Designing a minibinder against a DUF924 protein

A phenylalanine on one of the target's helices marks this binding site, with side chains from two binder helices gathered around it. The target is a DUF924 domain-containing protein from Rubrobacteraceae, and the binder is a three-helix miniprotein of 65 residues.

Target sequence: MSSPEEILSYWFPKEDIFDTDRATFGRQMQWWFQGGPEVDREISERFGQVLEQARGGELDHWSETPRGRLSLIVVLDQFSRNVYRGSPLSYSQDQKALELAVEGIDLGMDRELSPMERIFFWMPIGHSEDLALQQRSVRHAEEEAQNAPSHLRAEAEFGVSQAKAARDVIARFGRHPHRNEILGRDSTPEELEYLRTETPPHMRRPPS

Starting binder: MISFEELREQVEFFLRNGRPISDEEFDEFVELIEEFLQDEDNPPSRDEAERLLFRLRFHHFFLNR

Backbone model:
């Protein structure tokens, strides 16, 4: 049976990522952000059962401690995205993860975690389609940027700009339009224009 | 051949506007940036290319999860 510490050791293999050099930090961020089919398979094989137990409420007692709550949030919020990539099931645990995050913050549990651990503790708030929660996510990113070590300040400030962009999407559309197709939601004409992903013709070079 | 500055401008269009990038366009951008990292005869610093790649990946993950 998996434990909170097994989950956290897997997701946070470096004791203090902010004390590492930029290259090491970048490789860890690449692993989290880009992952790929091998990471998806590893998570499915090692932690697929723990994800099903978490979905069923069997691990809710993990939420009684800060690190246990973080591990449950990572399983519900992050592992769902690896295990169910391309399916609506990727998002189906988001509400439970959000409730865990908000309650944990109200209890001060996020304050007992390291900076990178707090970012993932807060991440369900950034996944929300609620404008007030998105505004909170911007303030979380700003707090992290204020506390970032000098060699990572540019990366942290970029994170603030991305949190603001996500908030602006929710302010404009009331939802994440990039999820519409997966969730079977019809896009509005404005959302379709936003979702147009091609480089504008005046900025492209013809293929040689 | 696209210059590194032209490539950066194209990537920055998506980053500045908070717009999602398709998996296909993302893969093309990654491949192009990686070619500059491998090309000893072109002038972008390795640091500049690595920073652009970090921002591209962060943006893609953040807006497509």
């Amino acid at each position: 049976m998996s434990s909170p510490e097994e989950i956290l050791s897997y997701w946070f293999p470096k004791e203090d990522i902010f004390d590492t050099d930029r290259a090491t930090f970048g490789r860890q961020m690449q692993w989290w952000f880009q992952g790929g089919p091998e990471v998806d398979r590893e998570i499915s094989e090692r932690f697929g059962q723990v994800l099903e137990q978490a979905r069923g409420g069997e691990l809710d007692h993990w939420s009684e401690t800060p690190r246990g709550r973080l591990s449950l949030i990572v399983v519900l919020d992050q592992f769902s995205r690896n295990v169910y990539r391309g399916s609506p099931l990727s998002y189906s645990q988001d509400q439970k993860a959000l409730e865990l995050a908000v309650e944990g913050i109200d209890l001060g549990m996020d304050r007992e975690l390291s900076p990178m651990e707090r970012i993932f503790f807060w991440m369900p708030i950034g996944h929300s389609e609620d404008l007030a929660l998105q505004q909170r996510s911007v303030r979380h990113a700003e707090e992290e940027a204020q506390n970032a070590p000098s060699h990572l300040r540019a990366e942290a400030e970029f994170g603030v700009s991305q949190a603001k962009a996500a908030r602006d999407v929710i302010a404009r559309f009331g939802r994440h339009p990039h999820r519409n197709e997966i969730l079977g939601r019809d896009s509005t004409p404005e959302e379709l224009e936003y979702l147009r992903t091609e480089t504008p013709p005046h900025m492209r070079r013809p293929p040689s | 051949m696209i210059s590194f500055e032209e490539l950066r401008e194209q990537v920055e269009f998506f980053l500045r506007n908070g717009r999602p990038i398709s998996d296909e366009e993302f893969d093309e951008f990654v491949e192009l940036i990686e070619e500059f990292l491998q090309d000893e005869d072109n002038p972008p610093s390795r640091d500049e290319a690595e920073r652009l790649l970090f921002r591209l990946r962060f943006h893609h993950f953040f807006l497509n999860r």

That phenylalanine is target Phe158, met by binder Leu15, Arg55 and Phe58. The binder's third helix also reaches target Phe33 and Gln162, while its first helix and the following loop lie against target Tyr194, Thr199 and Pro200. All structures and binding outcomes here are computational estimates, and none has been measured. Each trial mutates the best design so far, called the parent, and is compared with it.

Trial 1. F26Y adds a hydroxyl to binder Phe26, a second-helix residue that only grazes target Gln34. With F26Y, the complex is predicted to hold together about as before. The tyrosine grazes the same residue, so the hydroxyl seems to find no useful partner. Elsewhere, the backbone of binder Arg65 gains a hydrogen bond to target His127. The parent stays.

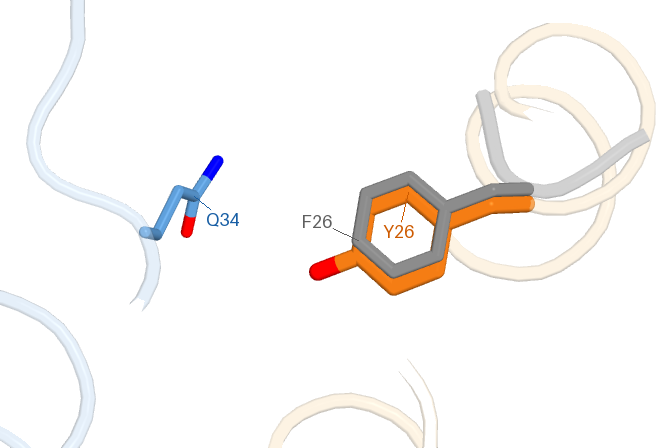
F26Y beside target Gln34, with the old side chain in gray, the new one in orange and the target in blue. Here and below, any dashes link polar atoms that lie close in one sampled model; the text counts only contacts that most of the models share.

Trial 2. R57T shortens binder Arg57, which lies against target Gln30 from the third helix and hydrogen-bonds to target Gln34. Bearing this substitution, the binder is expected to bind with much the same strength. Threonine keeps the Gln30 contact without the hydrogen bond, and binder His59 settles against target Gln162. The lost bond appears dispensable or compensated here. The mutation is not kept.

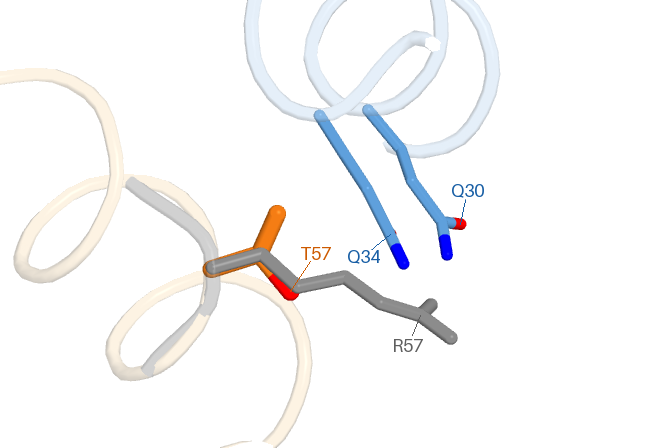
R57T with target Gln30 and Gln34.

Trial 3. S22K+E25H changes binder Ser22, a loop residue with no stable partner, and Glu25, which forms a salt bridge from the second helix to target Arg204. The prediction: a better binder. Lys22 now rests against target Thr197, which His25 just brushes. The lysine's contact may outweigh the lost salt bridge, but neither mutation is tested alone. This design becomes the parent.

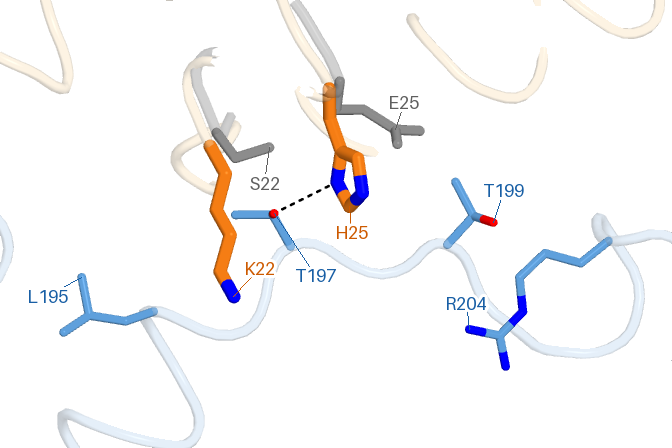
S22K+E25H with target Leu195, Thr197, Thr199 and Arg204.

Trial 4. I21W+F58Y alters binder Ile21, a loop residue without lasting target contact, and Phe58, which sits on the third helix among target Met29, Phe33, Phe158, Gly159 and Gln162. Owing to these mutations, the modelled complex weakens. Trp21 finds no partner, Tyr58 loses target Phe33, and binder Phe13 and Phe14 lose contacts with target Thr197, Thr199 and Pro200, although binder Phe61 gains target Gln34. A hydroxyl may suit this largely nonpolar pocket poorly, or the bulky tryptophan may disturb the binder's loop. Both are dropped.

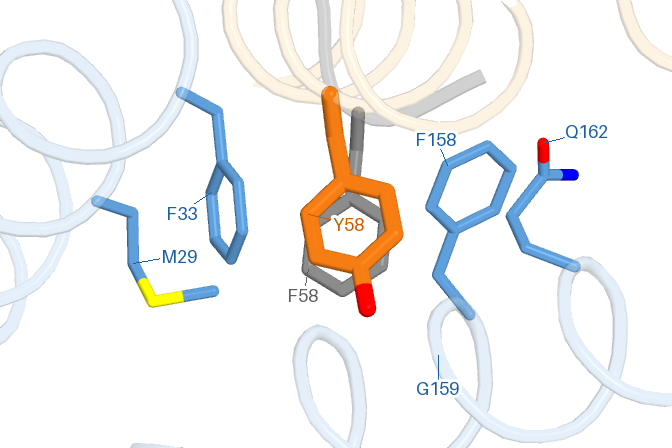
F58Y among target Met29, Phe33, Phe158, Gly159 and Gln162.

Trial 5. H25K+F61Y replaces binder His25, which brushes target Thr197, and third-helix Phe61, which lies against target Phe33 and Met123. Bearing these substitutions, the binder has essentially unchanged predicted affinity. Lys25 makes no lasting contact, while Tyr61 keeps target Phe33 and trades Met123 for Gln34. Preserving an aromatic ring beside Phe33 may be enough. The parent stays.

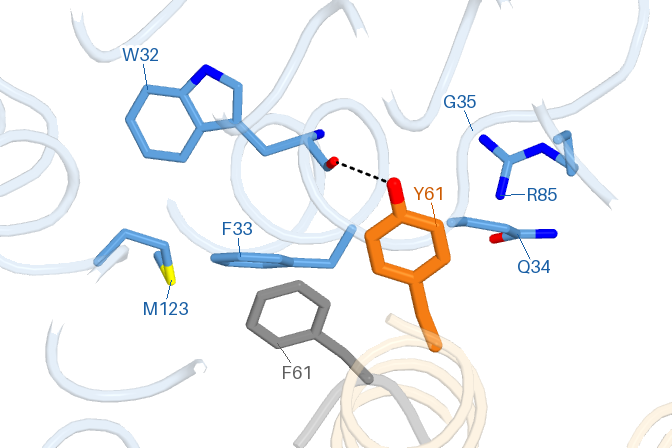
F61Y with target Trp32, Phe33, Gln34 and Met123.

Trial 6. F26Y+F61L revisits binder Phe26, which in this parent leans on target Gln34, and Phe61, the neighbour of target Phe33 and Met123. The computed result: a worse binder. Tyr26 leaves the target, and Leu61 touches target Phe33 and Gln34. Binder Phe58 loses target Phe33, and binder Gln10 loses target Thr199. Since F26Y alone is neutral in an earlier parent, suspicion falls on the missing ring at 61, though this pair cannot prove it. Neither mutation is kept.

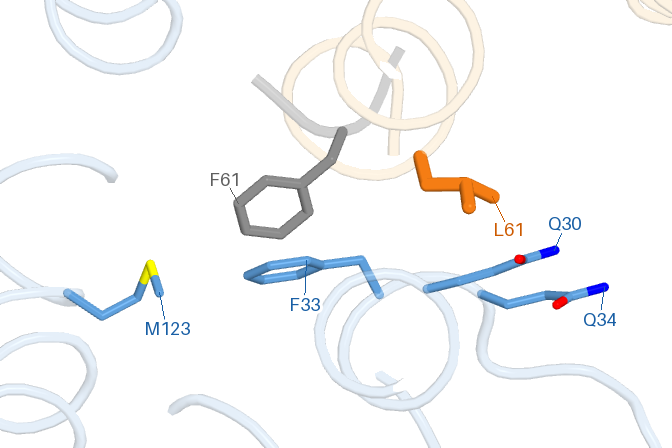
F61L with target Gln30, Phe33, Gln34 and Met123.

Trial 7. R65L removes the side-chain charge from the binder's last residue, Arg65, which lightly touches target Arg81 and His127. Owing to R65L, the complex is predicted to weaken. Leucine settles against target His127, and its backbone hydrogen-bonds to target His178 and Arg179. These added contacts do not explain the decline, though a nonpolar side chain may be poorly matched to such polar surroundings. Arg65 stays.

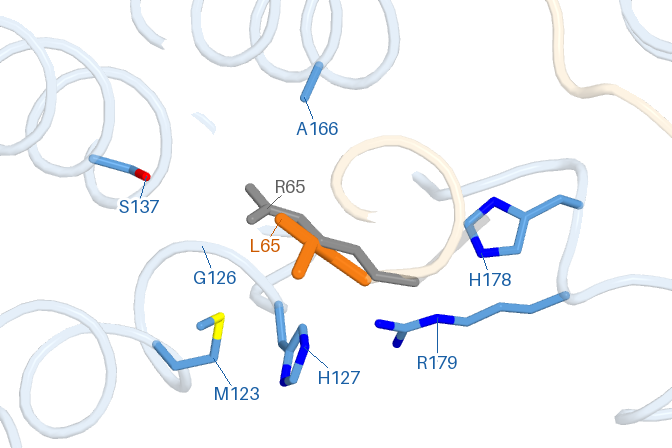
R65L near target His127, His178 and Arg179.

Trial 8. F26N+R65Y puts a small amide in place of binder Phe26, which leans on target Gln34, and a ring in place of Arg65, near target Arg81 and His127. Bearing these substitutions, the binder is predicted to bind far less strongly. It cannot be placed reliably on the target, so no new contacts can be read. Losing the ring at 26 might loosen the binder's own helical bundle, but that is conjecture. The pair is discarded.

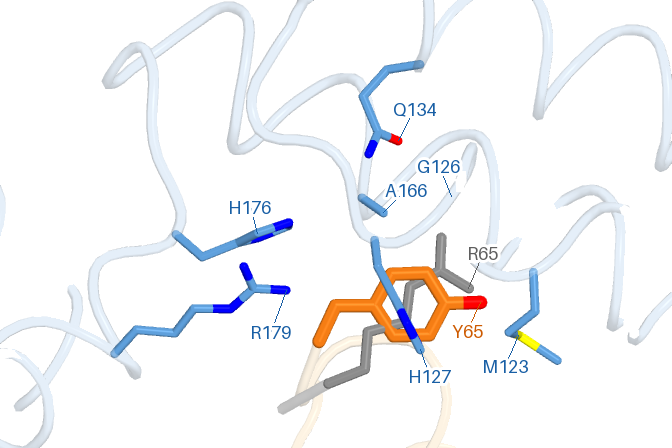
R65Y with target Met123, His127, His176 and Arg179.

Trial 9. E9N+R65Y changes first-helix Glu9, which skims target Met203, and again replaces binder Arg65 beside target Arg81 and His127. The prediction: a worse binder. Asn9 has no stable partner, while Tyr65 hydrogen-bonds to target Gln78 and lies against Arg81 and His127. Binder Arg19 also comes close to target Arg196, a possible source of repulsion. The smaller decline than in trial 8 suggests that F26N contributes there. The parent stays.

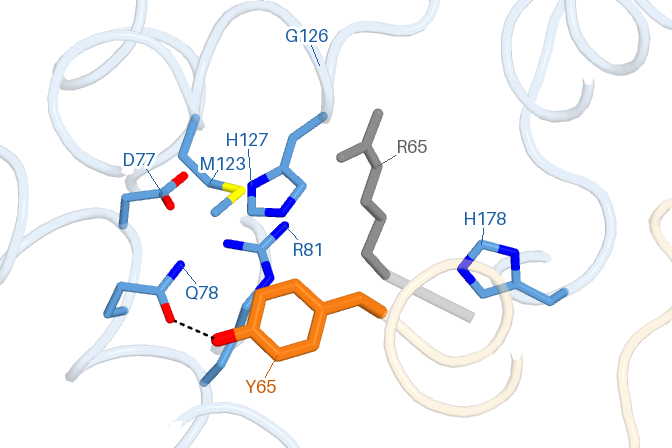
R65Y with target Gln78, Arg81, His127 and His178.

Trial 10. L63F enlarges binder Leu63, near the end of the third helix, whose only contact is a backbone hydrogen bond to target His178. Owing to L63F, the modelled complex strengthens. Phenylalanine keeps that bond and covers target Ala165 and Ala166. Alanines leave a shallow, nonpolar patch on a helix, which a flat ring probably fills better than leucine. The gain comes even though binder Gln10, Phe13 and Phe14 lose contacts with target Thr199 and Pro200. L63F is carried forward.

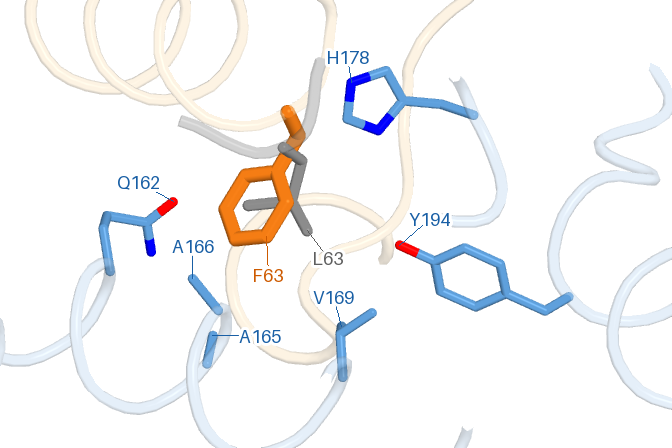
L63F with target Gln162, Ala165, Ala166 and His178.

Trial 11. G18Q+E31R changes binder Gly18, whose loop backbone hydrogen-bonds to target Tyr194, and second-helix Glu31, which grazes target Arg205. Bearing these substitutions, the binder is expected to bind far less strongly. Gln18 keeps the bond and reaches target Ala165, while Arg31 has no lasting contact. Binder Leu15 loses both target Phe158 and its backbone bond to Gln162, and binder Arg19 loses its bond to the target Tyr194 backbone. A side chain at 18 may distort this closely fitted loop, or Arg31 may be repelled by target Arg205. Both mutations are dropped.

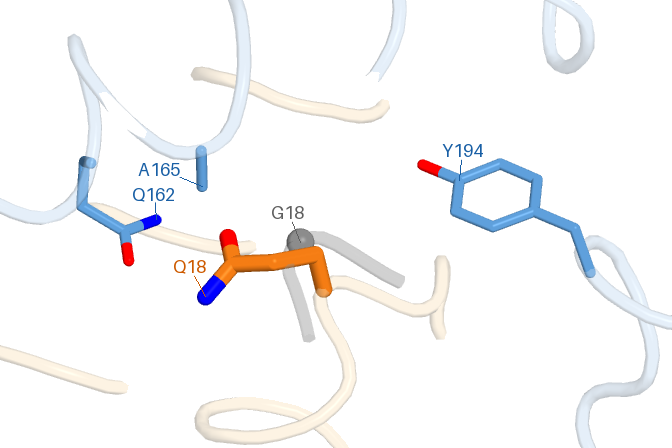
G18Q with target Gln162, Ala165 and Tyr194.

Trial 12. I2N+E28V alters binder Ile2, at the amino terminus without a steady partner, and second-helix Glu28, which skims target Met203. The computed result: no real change in binding. Asn2 brushes target Pro206, Val28 brushes target His202 and Met203, and binder Arg19 again loses its bond to the target Tyr194 backbone. Both positions seem peripheral, and that lost bond alone is unlikely to explain trial 11. The parent stays.

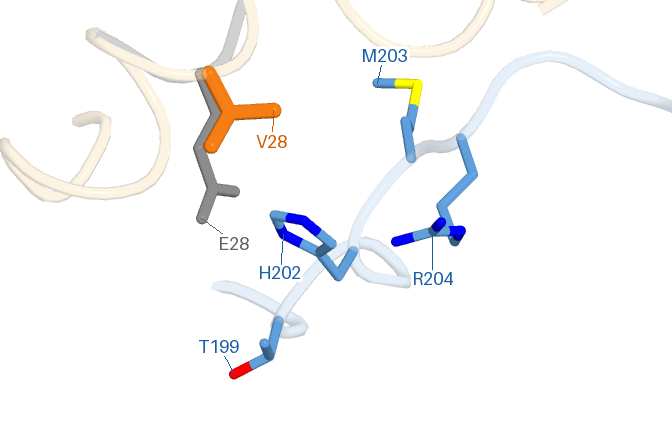
E28V with target Thr199, His202, Met203 and Arg204.

Trial 13. D47E+R51M changes two third-helix residues facing target Arg22: binder Asp47 forms a salt bridge with it, and binder Arg51 holds a like charge nearby. Owing to this pair, the complex is predicted to strengthen. Glu47 gives up the salt bridge, and Met51 lies against target Glu155. Binder Gln10 and Phe13 re-engage the target loop around Thr199, while binder Phe62 loses target Gln162. Replacing charge repulsion with a flexible, nonpolar contact is a plausible reason, though the two mutations are not separated. Both enter the parent.

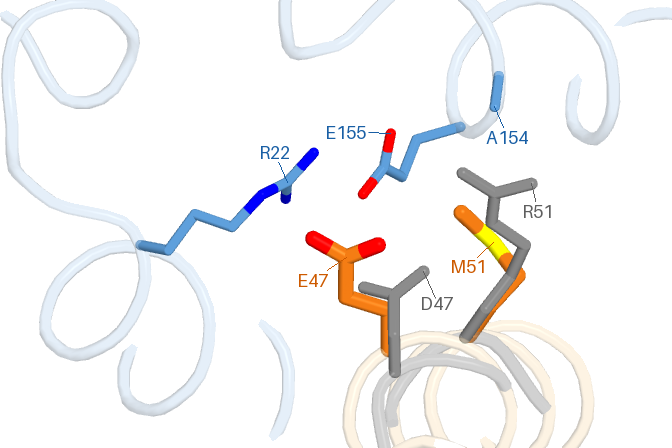
D47E+R51M with target Arg22, Ala154 and Glu155.

Trial 14. F63R puts a charge at binder Phe63, which covers target Gln162, Ala165 and Ala166 and bonds through its backbone to His178. Bearing this substitution, the binder has far lower predicted affinity. Arginine exchanges all of these contacts for a hydrogen bond to target Tyr194. Binder Phe26 and Arg57 no longer press against target Gln34, and binder Phe61 leaves target Met123. New bonds from binder Arg65 to target Arg81 and Asn82 apparently cannot repay these losses and the uncovered alanine patch. Phe63 stays.

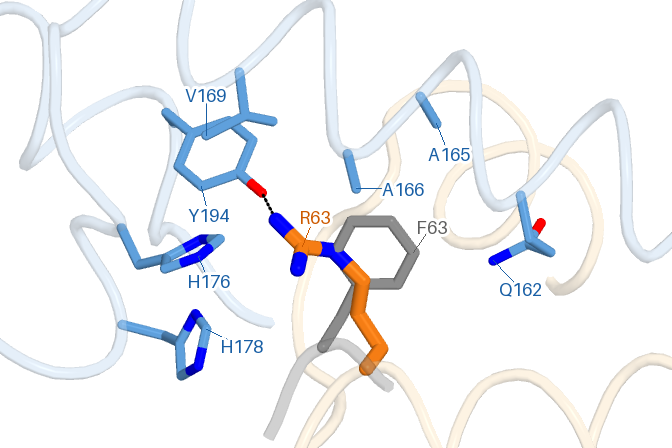
F63R with target Gln162, Ala165, Ala166, His178 and Tyr194.

Trial 15. R57Q+F61I replaces binder Arg57, which lies along target Gln30 and Gln34 and hydrogen-bonds to the latter, and Phe61, now nestled against target Trp32, Phe33 and Met123. The prediction: a much worse binder. Gln57 only grazes Gln30, and Ile61 retains only Phe33. Binder Phe13, Arg19 and Phe62 lose contacts, while His25, Glu47 and Phe58 gain some. Because an earlier parent tolerates threonine at 57, the loss of the ring at 61 is the likelier cause, in keeping with trials 5 and 6. The pair is discarded.

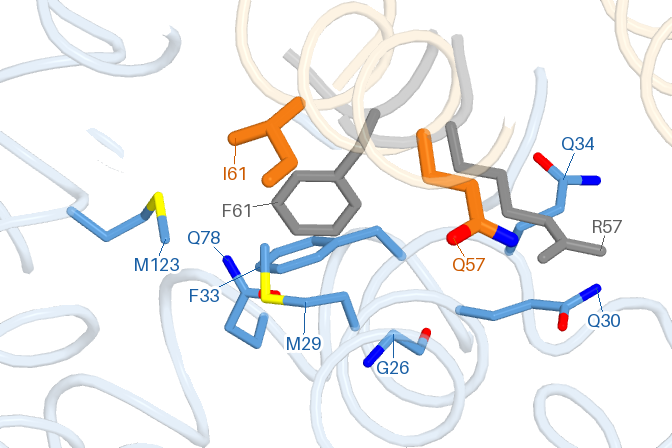
R57Q+F61I with target Gln30, Phe33, Gln34 and Met123.

Trial 16. F13Y adds a hydroxyl to binder Phe13, a first-helix residue resting on target Thr199, Pro200 and Met203. With F13Y, the modelled complex remains about as stable as before. Tyrosine keeps Pro200 and Met203, but both it and binder Gln10 lose target Thr199. The ring common to both side chains probably supplies what matters here. The parent stays.

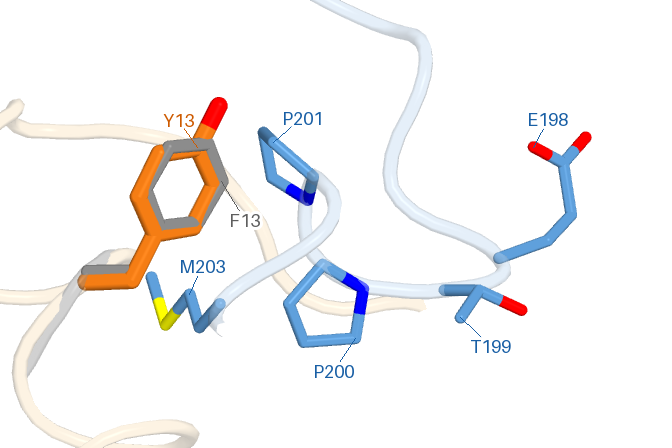
F13Y with target Thr199, Pro200 and Met203.

Trial 17. F63N places a small amide at binder Phe63, whose ring covers target Gln162, Ala165 and Ala166 and whose backbone bonds to His178. Bearing this substitution, the binder is predicted to bind less strongly. Asparagine makes only a hydrogen bond to target Gln162. Binder Arg57 shifts its packing from target Gln34 to Phe33, and binder Phe61 and Arg65 reach target Phe120 and Asn82, respectively. As with arginine, a polar bond seems a poor exchange for covering the alanines. The mutation is not kept.

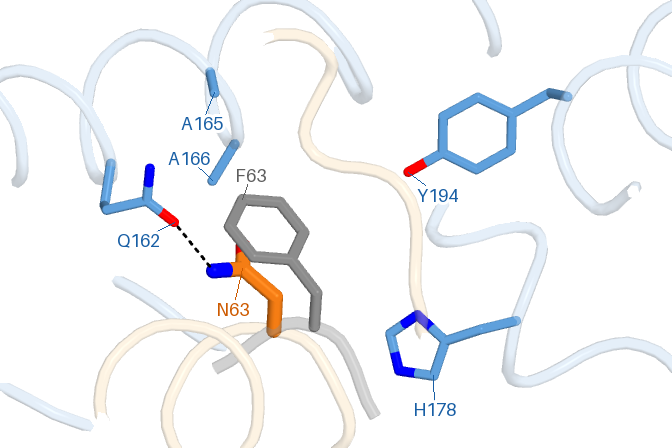
F63N with target Gln162, Ala165, Ala166, His178 and Tyr194.

The best design comes from trial 13 and carries S22K+E25H+D47E+R51M+L63F. It is predicted to bind far better than the starting design, and its interface is modelled with confidence.

Final binder: MISFEELREQVEFFLRNGRPIKDEHFDEFVELIEEFLQDEDNPPSREEAEMLLFRLRFHHFFFNR

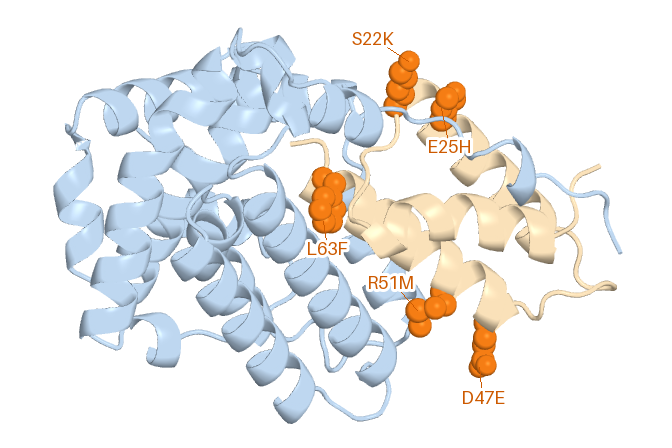
The final complex, with the target in pale blue, the binder in pale orange and the side chains that differ from the start as orange spheres.

The predictions favor an aromatic face on the binder's third helix. The clearest case is position 63, where phenylalanine over target Ala165 and Ala166 outperforms leucine, asparagine and arginine. Paired mutations suggest keeping phenylalanine at 58, between target Phe33 and Phe158, and phenylalanine or tyrosine at 61. Binder Phe54 and Phe62 extend this face, and Leu15 and Arg55 flank target Phe158, although none of these is varied.

A second contact area runs along the target from Tyr194 to Met203. It accepts phenylalanine or tyrosine at binder position 13, and the favored designs keep Gly18 and pair Lys22 with His25. At the edges, the predictions prefer uncharged Met51, together with Glu47, near target Arg22 and Glu155. They also prefer arginine at binder position 65, despite nearby target arginines.

The changes to avoid are polar side chains at 63 and leucine at 65 and, less certainly, aliphatic residues at 61, tyrosine at 65, asparagine at 26 and the G18Q+E31R pair. Across these trials, predicted binding seems to depend more on well-placed aromatic rings than on any single hydrogen bond or salt bridge.